The target was a thioredoxin-like fold domain-containing protein from an Oscillospiraceae bacterium. Its site combined loops with neighbouring helices and strands, presenting aromatic, charged and exposed backbone groups to an antibody Fv.

Target sequence: MKKLKVFILKNCPYCIRAIAYINELVKENSAYADIEVEYIDERKDSAIADKYDYFYVPSFYIEEKKVFEGAIDKDGVRKILDKFI

Starting Fv: VH: EVQLVESGAEVKKPGASVKVSCKASGYTLTSHPMHWVRQAPGQRLEWMGWINPYSDYPKYSQKFQDRVTITRDTSASTAYMELSSLRSEDTAIYYCARELTREVGKRYYYSSAVFDYWGQGTLVTVSS VL: QSALTQPASVSGSPGQSITISCTGTSSDVGYSDGVSWFQQHPGKAPKLMLYDVSKRPSGVSSRFSGSKSGNTASLTISGLQAEDEADYYCSSDASDDTVVFGGGTKLTVL

All structures and effects on binding came from computational prediction, and none was measured. Numbering runs sequentially along each chain, without an antibody scheme. Binder residues are marked VH or VL, and unmarked residues belong to the target.

## Design 1: VH T101V and Y108G

For binding the target, VH T101V with Y108G was predicted to be strongly detrimental. VH Thr101 had only grazed Tyr56, whereas VH Tyr108, also in CDR-H3, had lain against Phe55 and Tyr56 and formed backbone hydrogen bonds with Phe55 and Val57. The variant could not be placed reliably. Glycine removes the ring and loosens the backbone, a plausible cause, although neither mutation was tested alone.

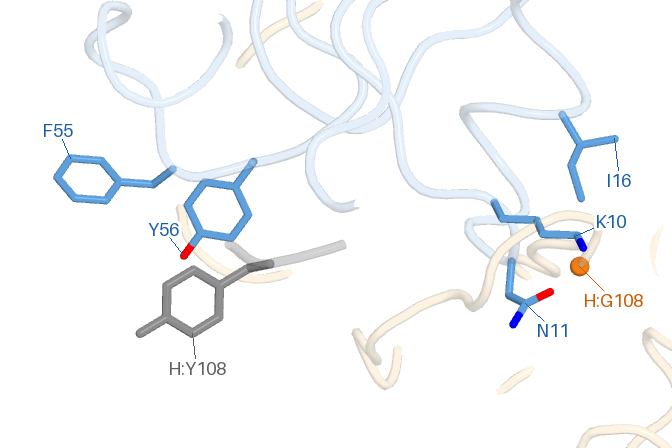
VH Y108G, overlaid on the earlier pose near Phe55 and Tyr56, with the old side chain gray, the new residue orange and target residues blue. Dashes in these pictures mark polar contacts in a single prediction; the text follows the consensus of the predictions, so the two can differ.

## Design 2: VH Y110V

Swapped into the running best, VH Y110V severely impaired predicted binding. The CDR-H3 tyrosine had contacted Tyr14, Tyr56, Gly70 and Ala71; with valine, no dependable binding mode emerged. A short, branched side chain probably could not span this surface.

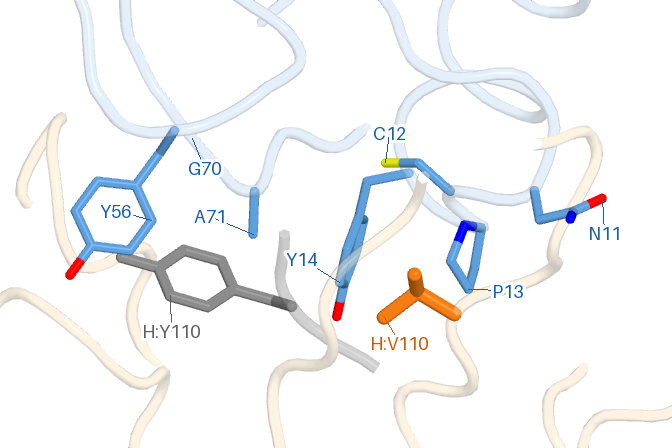
VH Y110V, overlaid on the earlier pose, with Tyr14, Tyr56, Gly70 and Ala71.

## Design 3: VH S31T and S55A

VH S31T and S55A left the modelled hold on the target much tighter, and both were carried forward. VH Thr31 in CDR-H1 still met Tyr56, and VH Ala55 in CDR-H2 still met Phe68. Nearby, VH Trp50 reached Ile72, while VH Asn52 gained contact with Ala71 and a hydrogen bond to the Glu69 backbone. A nonpolar methyl beside Phe68 may have helped CDR-H2 settle, but the two contributions were not separated.

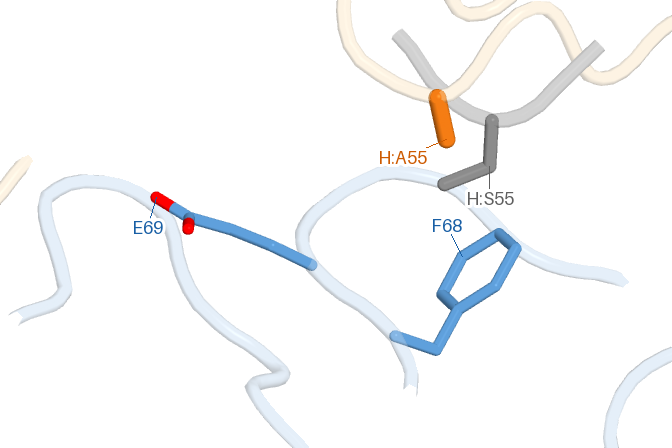
VH S55A beside Phe68 and Glu69.

## Design 4: VH K59F and Y110F

The VH K59F/Y110F variant was expected to be far less able to bind. In CDR-H2, VH Phe59 traded the lysine's salt bridge with Asp73 for contact with Ala71 and Ile72. VH Phe110 kept Tyr56 but lost Tyr14, Gly70 and Ala71, and other contacts shifted. Losing either the charge pair or the tyrosine hydroxyl could have been responsible.

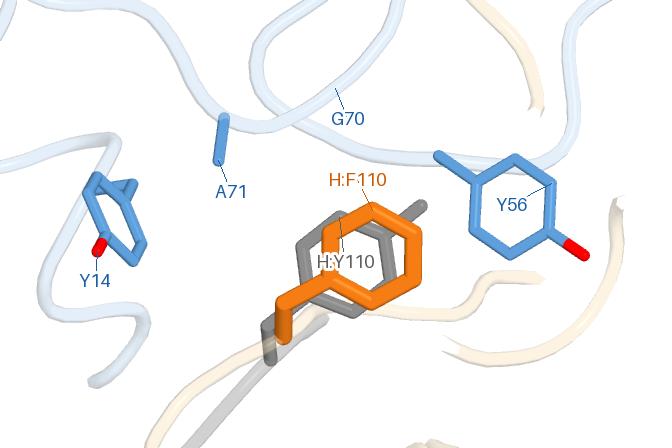
VH Y110F with Tyr14, Tyr56, Gly70 and Ala71.

## Design 5: VH R107W and VL S95W

VH R107W with VL S95W was computed to be highly detrimental to binding, and the complex became uncertain. VH Arg107 in CDR-H3 had formed salt bridges with Glu42 and Asp50 and hydrogen bonds to the backbones of Ala49 and Tyr54. Tryptophan cannot reproduce that charged network. Added bulk in CDR-L3, where the VL Ser95 backbone had bonded to Tyr21, may also have interfered.

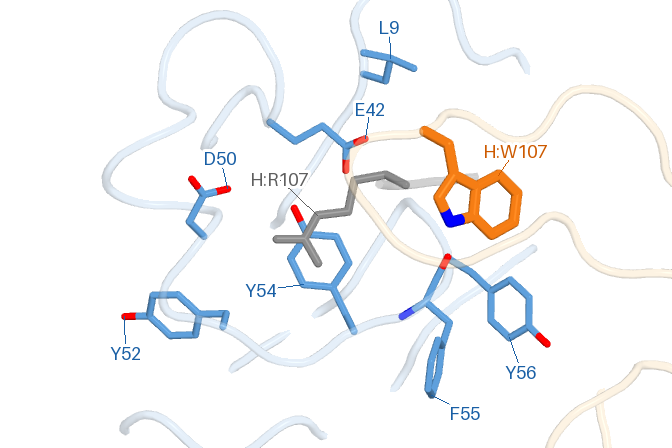
VH R107W near Glu42, Asp50 and Tyr54.

## Design 6: VH Y57G

Introduced into the running best, VH Y57G sharply weakened predicted binding. This CDR-H2 tyrosine had rested against Phe68, Asp73 and Gly76, hydrogen bonding to Asp73 and the Gly76 backbone. The glycine variant had no reliable placement, suggesting that the ring and its polar tip helped anchor the loop.

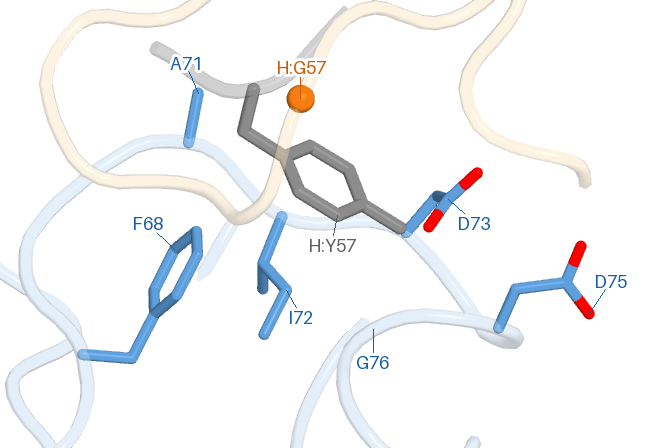
VH Y57G, overlaid on the earlier pose, with Phe68, Asp73 and Gly76.

## Design 7: VH Y57L and R107W

VH Y57L and R107W left the computed hold far looser than that of the running best, with no trustworthy pose. Leucine offered nonpolar bulk for Phe68 but no side-chain hydrogen bonds, while tryptophan again removed the charge facing Glu42 and Asp50. Either loss might have sufficed.

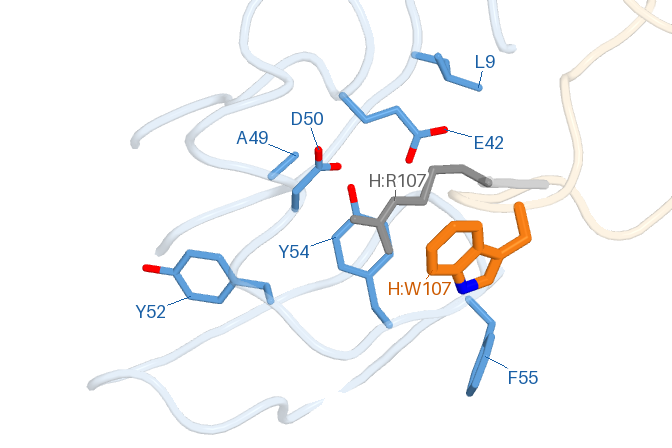
VH R107W with Glu42, Ala49, Asp50 and Tyr54.

## Design 8: VH Y108G and VL D97L

The variant combining VH Y108G and VL D97L was predicted to bind much less well, and its position was unresolved. Besides removing the ring against Phe55 and Tyr56, it removed a CDR-L3 aspartate that had paired with Arg17 and hydrogen bonded to Tyr21. The resemblance to design 1 cast suspicion on their shared glycine, without proving it responsible.

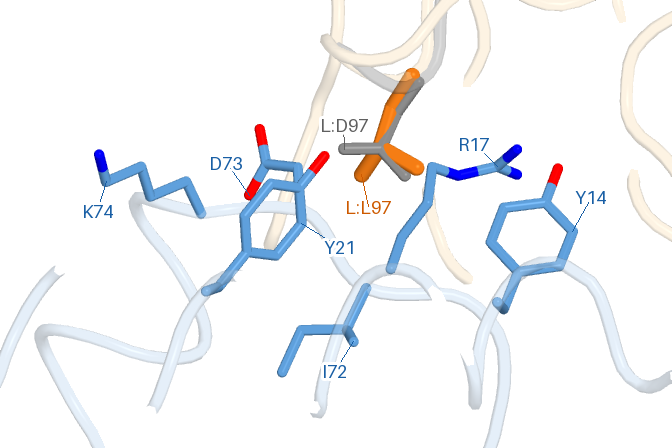
VL D97L, overlaid on the earlier pose, near Arg17, Tyr21 and Asp73.

## Design 9: VH P33L

In terms of predicted binding, VH P33L was beneficial, and it joined the running best. The CDR-H1 proline had made no consistent contact, whereas leucine reached Tyr14 and Ala71. The VL Ala94 backbone also gained a hydrogen bond to Arg17, although VH Asn52 lost its packing against Ala71. An aliphatic side chain appeared to suit this nonpolar spot, and release from proline's backbone constraint may have contributed.

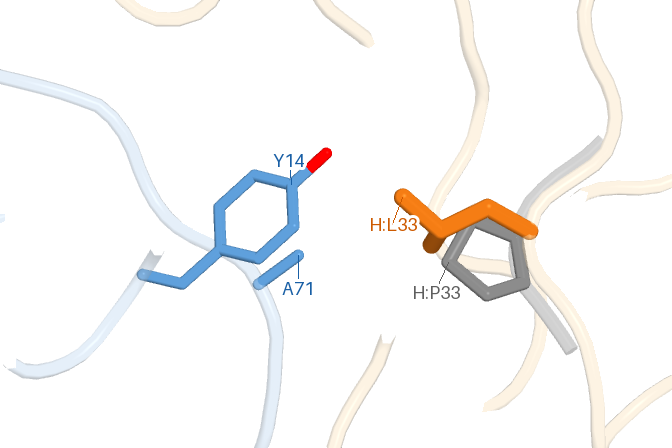
VH P33L with Tyr14 and Ala71.

## Design 10: VH L29F

Placed in the running best, VH L29F did not appreciably alter modelled binding and was not retained. Neither side chain at this CDR-H1 position consistently touched the target. A new hydrogen bond from the VH Thr30 backbone to Tyr56 accompanied loss of the one between VL Ala94 and Arg17.

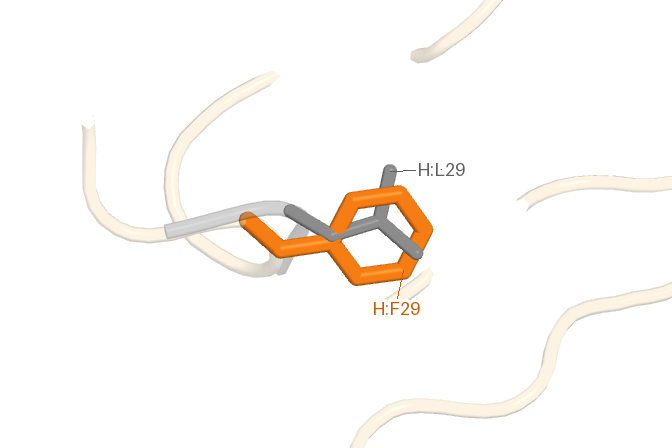
VH L29F, with no target residue near enough to be drawn.

## Design 11: VH L33V

VH L33V left the predicted hold about as it was, so leucine stayed. Valine lost Tyr14 and only brushed Ala71, while VH Asn52 regained its packing against Ala71 and VL Ala94 lost its bond to Arg17. Reaching Tyr14 was therefore unlikely to be the whole explanation for leucine's advantage over proline.

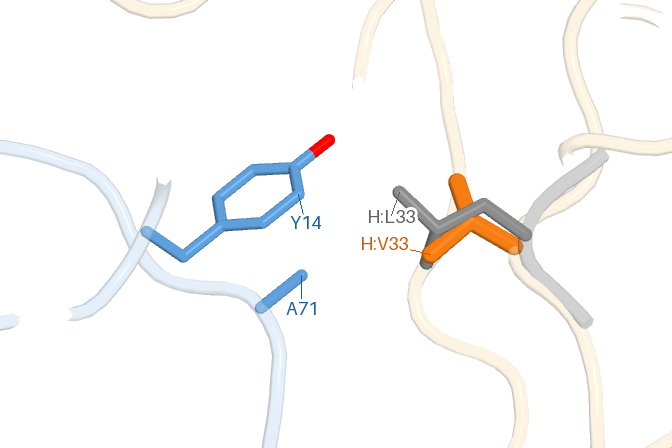
VH L33V with Tyr14 and Ala71.

## Design 12: VH L33F and S112L

The VH L33F/S112L variant was expected to be far less able to bind, and no convincing complex was obtained. VH Ser112 in CDR-H3 had sat against Pro13 and Tyr14 and hydrogen bonded to Arg17, which a leucine side chain cannot do. Both mutations also enlarged neighbours of Tyr14, so crowding was plausible.

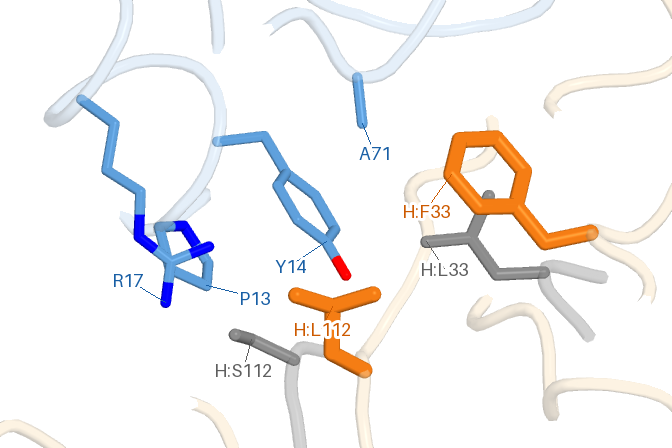
VH L33F and S112L with Pro13, Tyr14, Arg17 and Ala71.

## Design 13: VH L33K and VL D93Y

For binding, VH L33K with VL D93Y was predicted to be very detrimental. VH Lys33 hydrogen bonded to Tyr14 but gave up leucine's nonpolar contacts. In CDR-L3, VL Tyr93 touched Tyr14 and hydrogen bonded to Arg17, replacing the aspartate's salt bridge, and the VL Ala94 bond to Arg17 disappeared. The new contacts apparently could not offset a charge in a nonpolar spot, the lost ion pair, or both.

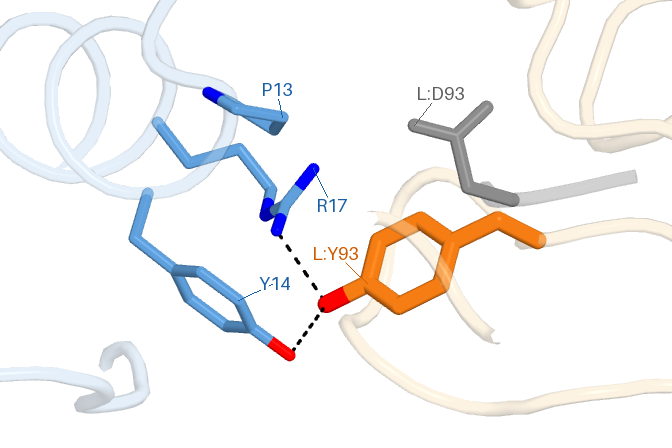
VL D93Y with Pro13, Tyr14 and Arg17.

## Design 14: VH Y54T and Y109W

Swapped into the running best, VH Y54T and Y109W scarcely changed computed binding and were not kept. VH Thr54 in CDR-H2 only skimmed Tyr56 and Glu69, where tyrosine had lain against Glu69. VH Trp109 in CDR-H3 retained Leu9, Asn11 and Cys12, exchanging Pro13 for Lys10 and Val57, while VH Val104 lost Arg43. Both positions may have been permissive, or opposing effects cancelled.

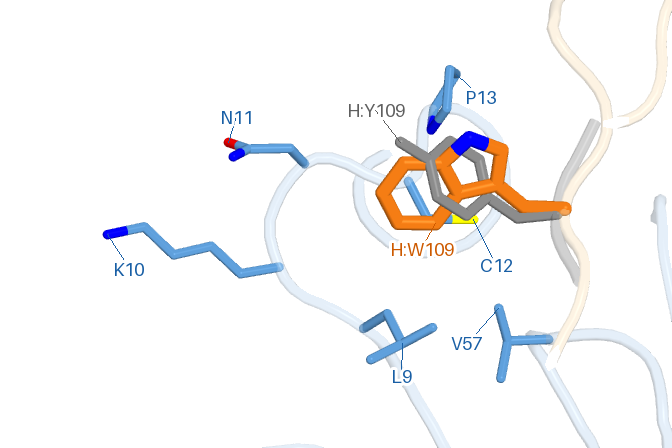
VH Y109W beside the Leu9 to Pro13 segment and Val57.

## Design 15: VL A94D and D97V

VL A94D and D97V left the modelled hold essentially unchanged, and neither was carried forward. VL Asp94 kept the backbone hydrogen bond to Arg17. VL Val97 gave up the Arg17 salt bridge and Tyr21 hydrogen bond but contacted Tyr14, Arg17 and Asp73. The aspartate at VL 97 thus seemed replaceable, at least with another acid added nearby.

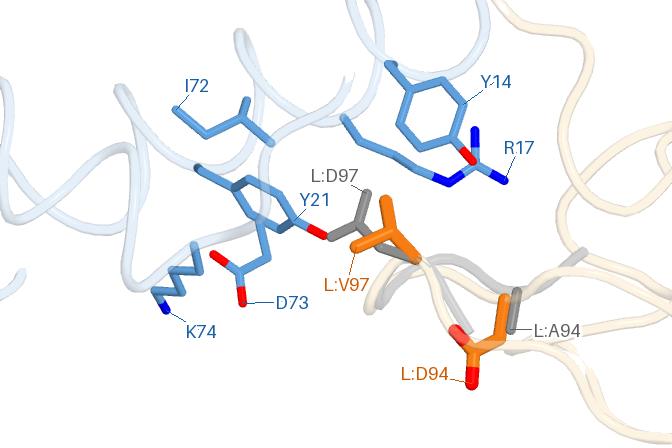
VL A94D and D97V near Tyr14, Arg17, Tyr21 and Asp73.

## Design 16: VH T31S and VL S95T

The variant with VH T31S and VL S95T was predicted to be better able to bind, and it became the running best. VH Ser31, the original residue, grazed Tyr56 as threonine had. VL Thr95 preserved the backbone hydrogen bond to Tyr21, and VL Ala94 lost its bond to Arg17. These contacts did not explain the gain.

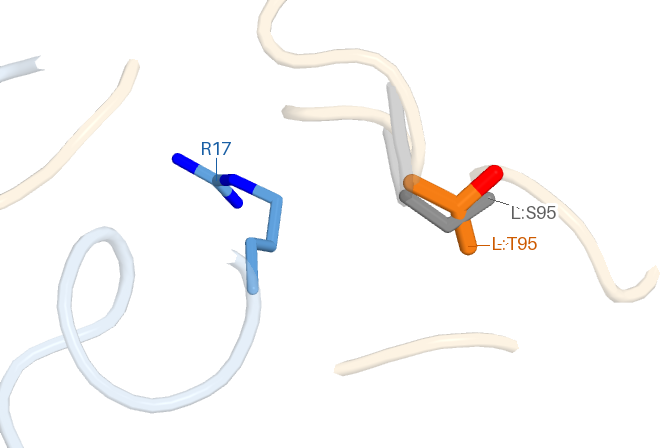
VL S95T near Arg17.

## Design 17: VH N52D and Y57K

VH N52D with Y57K was computed to be strongly detrimental to binding. VH Asp52 kept a hydrogen bond to the Ala71 backbone but lost that to Glu69. VH Lys57 retained only Phe68, losing Asp73 and Gly76, and neighbouring VH Trp50 lost Tyr14 and Ile72. CDR-H2 probably depended on precise hydrogen bonding and shape, which these charged replacements did not supply.

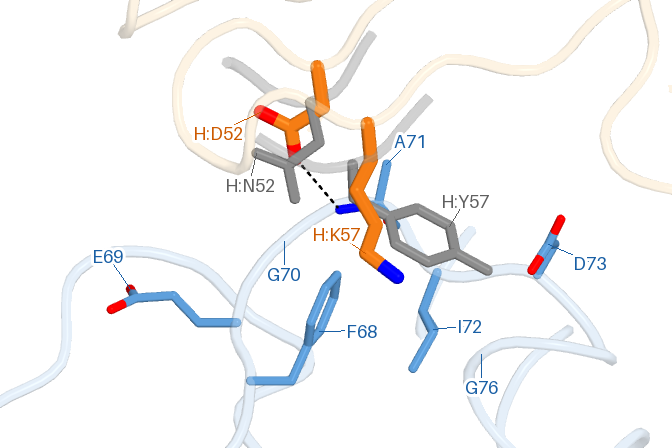
VH N52D and Y57K with Phe68, Glu69, Ala71, Asp73 and Gly76.

## Final design and target preferences

Design 16 was the best overall, with a confidently modelled interface and much better predicted binding than the start. Its net mutations were VH P33L, VH S55A and VL S95T.

Final Fv: VH: EVQLVESGAEVKKPGASVKVSCKASGYTLTSHLMHWVRQAPGQRLEWMGWINPYADYPKYSQKFQDRVTITRDTSASTAYMELSSLRSEDTAIYYCARELTREVGKRYYYSSAVFDYWGQGTLVTVSS VL: QSALTQPASVSGSPGQSITISCTGTSSDVGYSDGVSWFQQHPGKAPKLMLYDVSKRPSGVSSRFSGSKSGNTASLTISGLQAEDEADYYCSSDATDDTVVFGGGTKLTVL

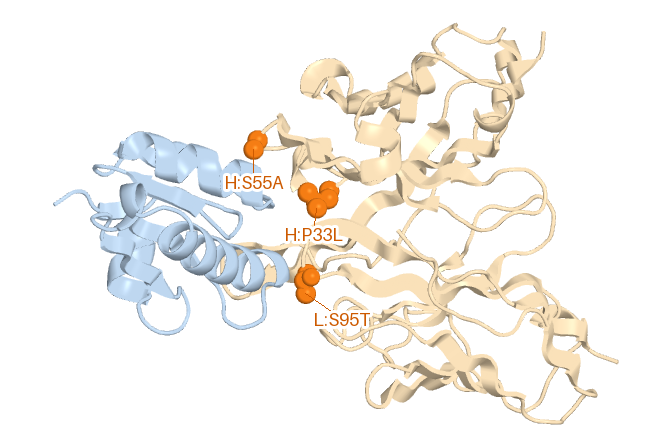
The final complex, with the target pale blue, the binder pale orange and side chains differing from the start as orange spheres.

The predictions favored tyrosine at VH 110, spanning Tyr14, Tyr56, Gly70 and Ala71, and at VH 57, joining Phe68 to Asp73 and Gly76. Single mutations supported both. They also favored a medium aliphatic residue, leucine or valine, at VH 33 near Ala71.

Paired mutations suggested, less directly, keeping aromatic VH Tyr108 along Phe55 and Tyr56, positive VH Arg107 at Glu42 and Asp50, VH Lys59 at Asp73, and negative VL Asp93 at Arg17. They also pointed to neutral VH Asn52 against the target backbone, small polar VH Ser112 beside Tyr14, alanine at VH 55 and threonine at VL 95. VH 29, 54 and 109 and VL 94 and 97 accepted some substitutions without predicted gain. Overall, the predictions argued against truncating the central tyrosines, replacing the VH Arg107, VH Lys59 or VL Asp93 charges with aromatic rings, and crowding Tyr14.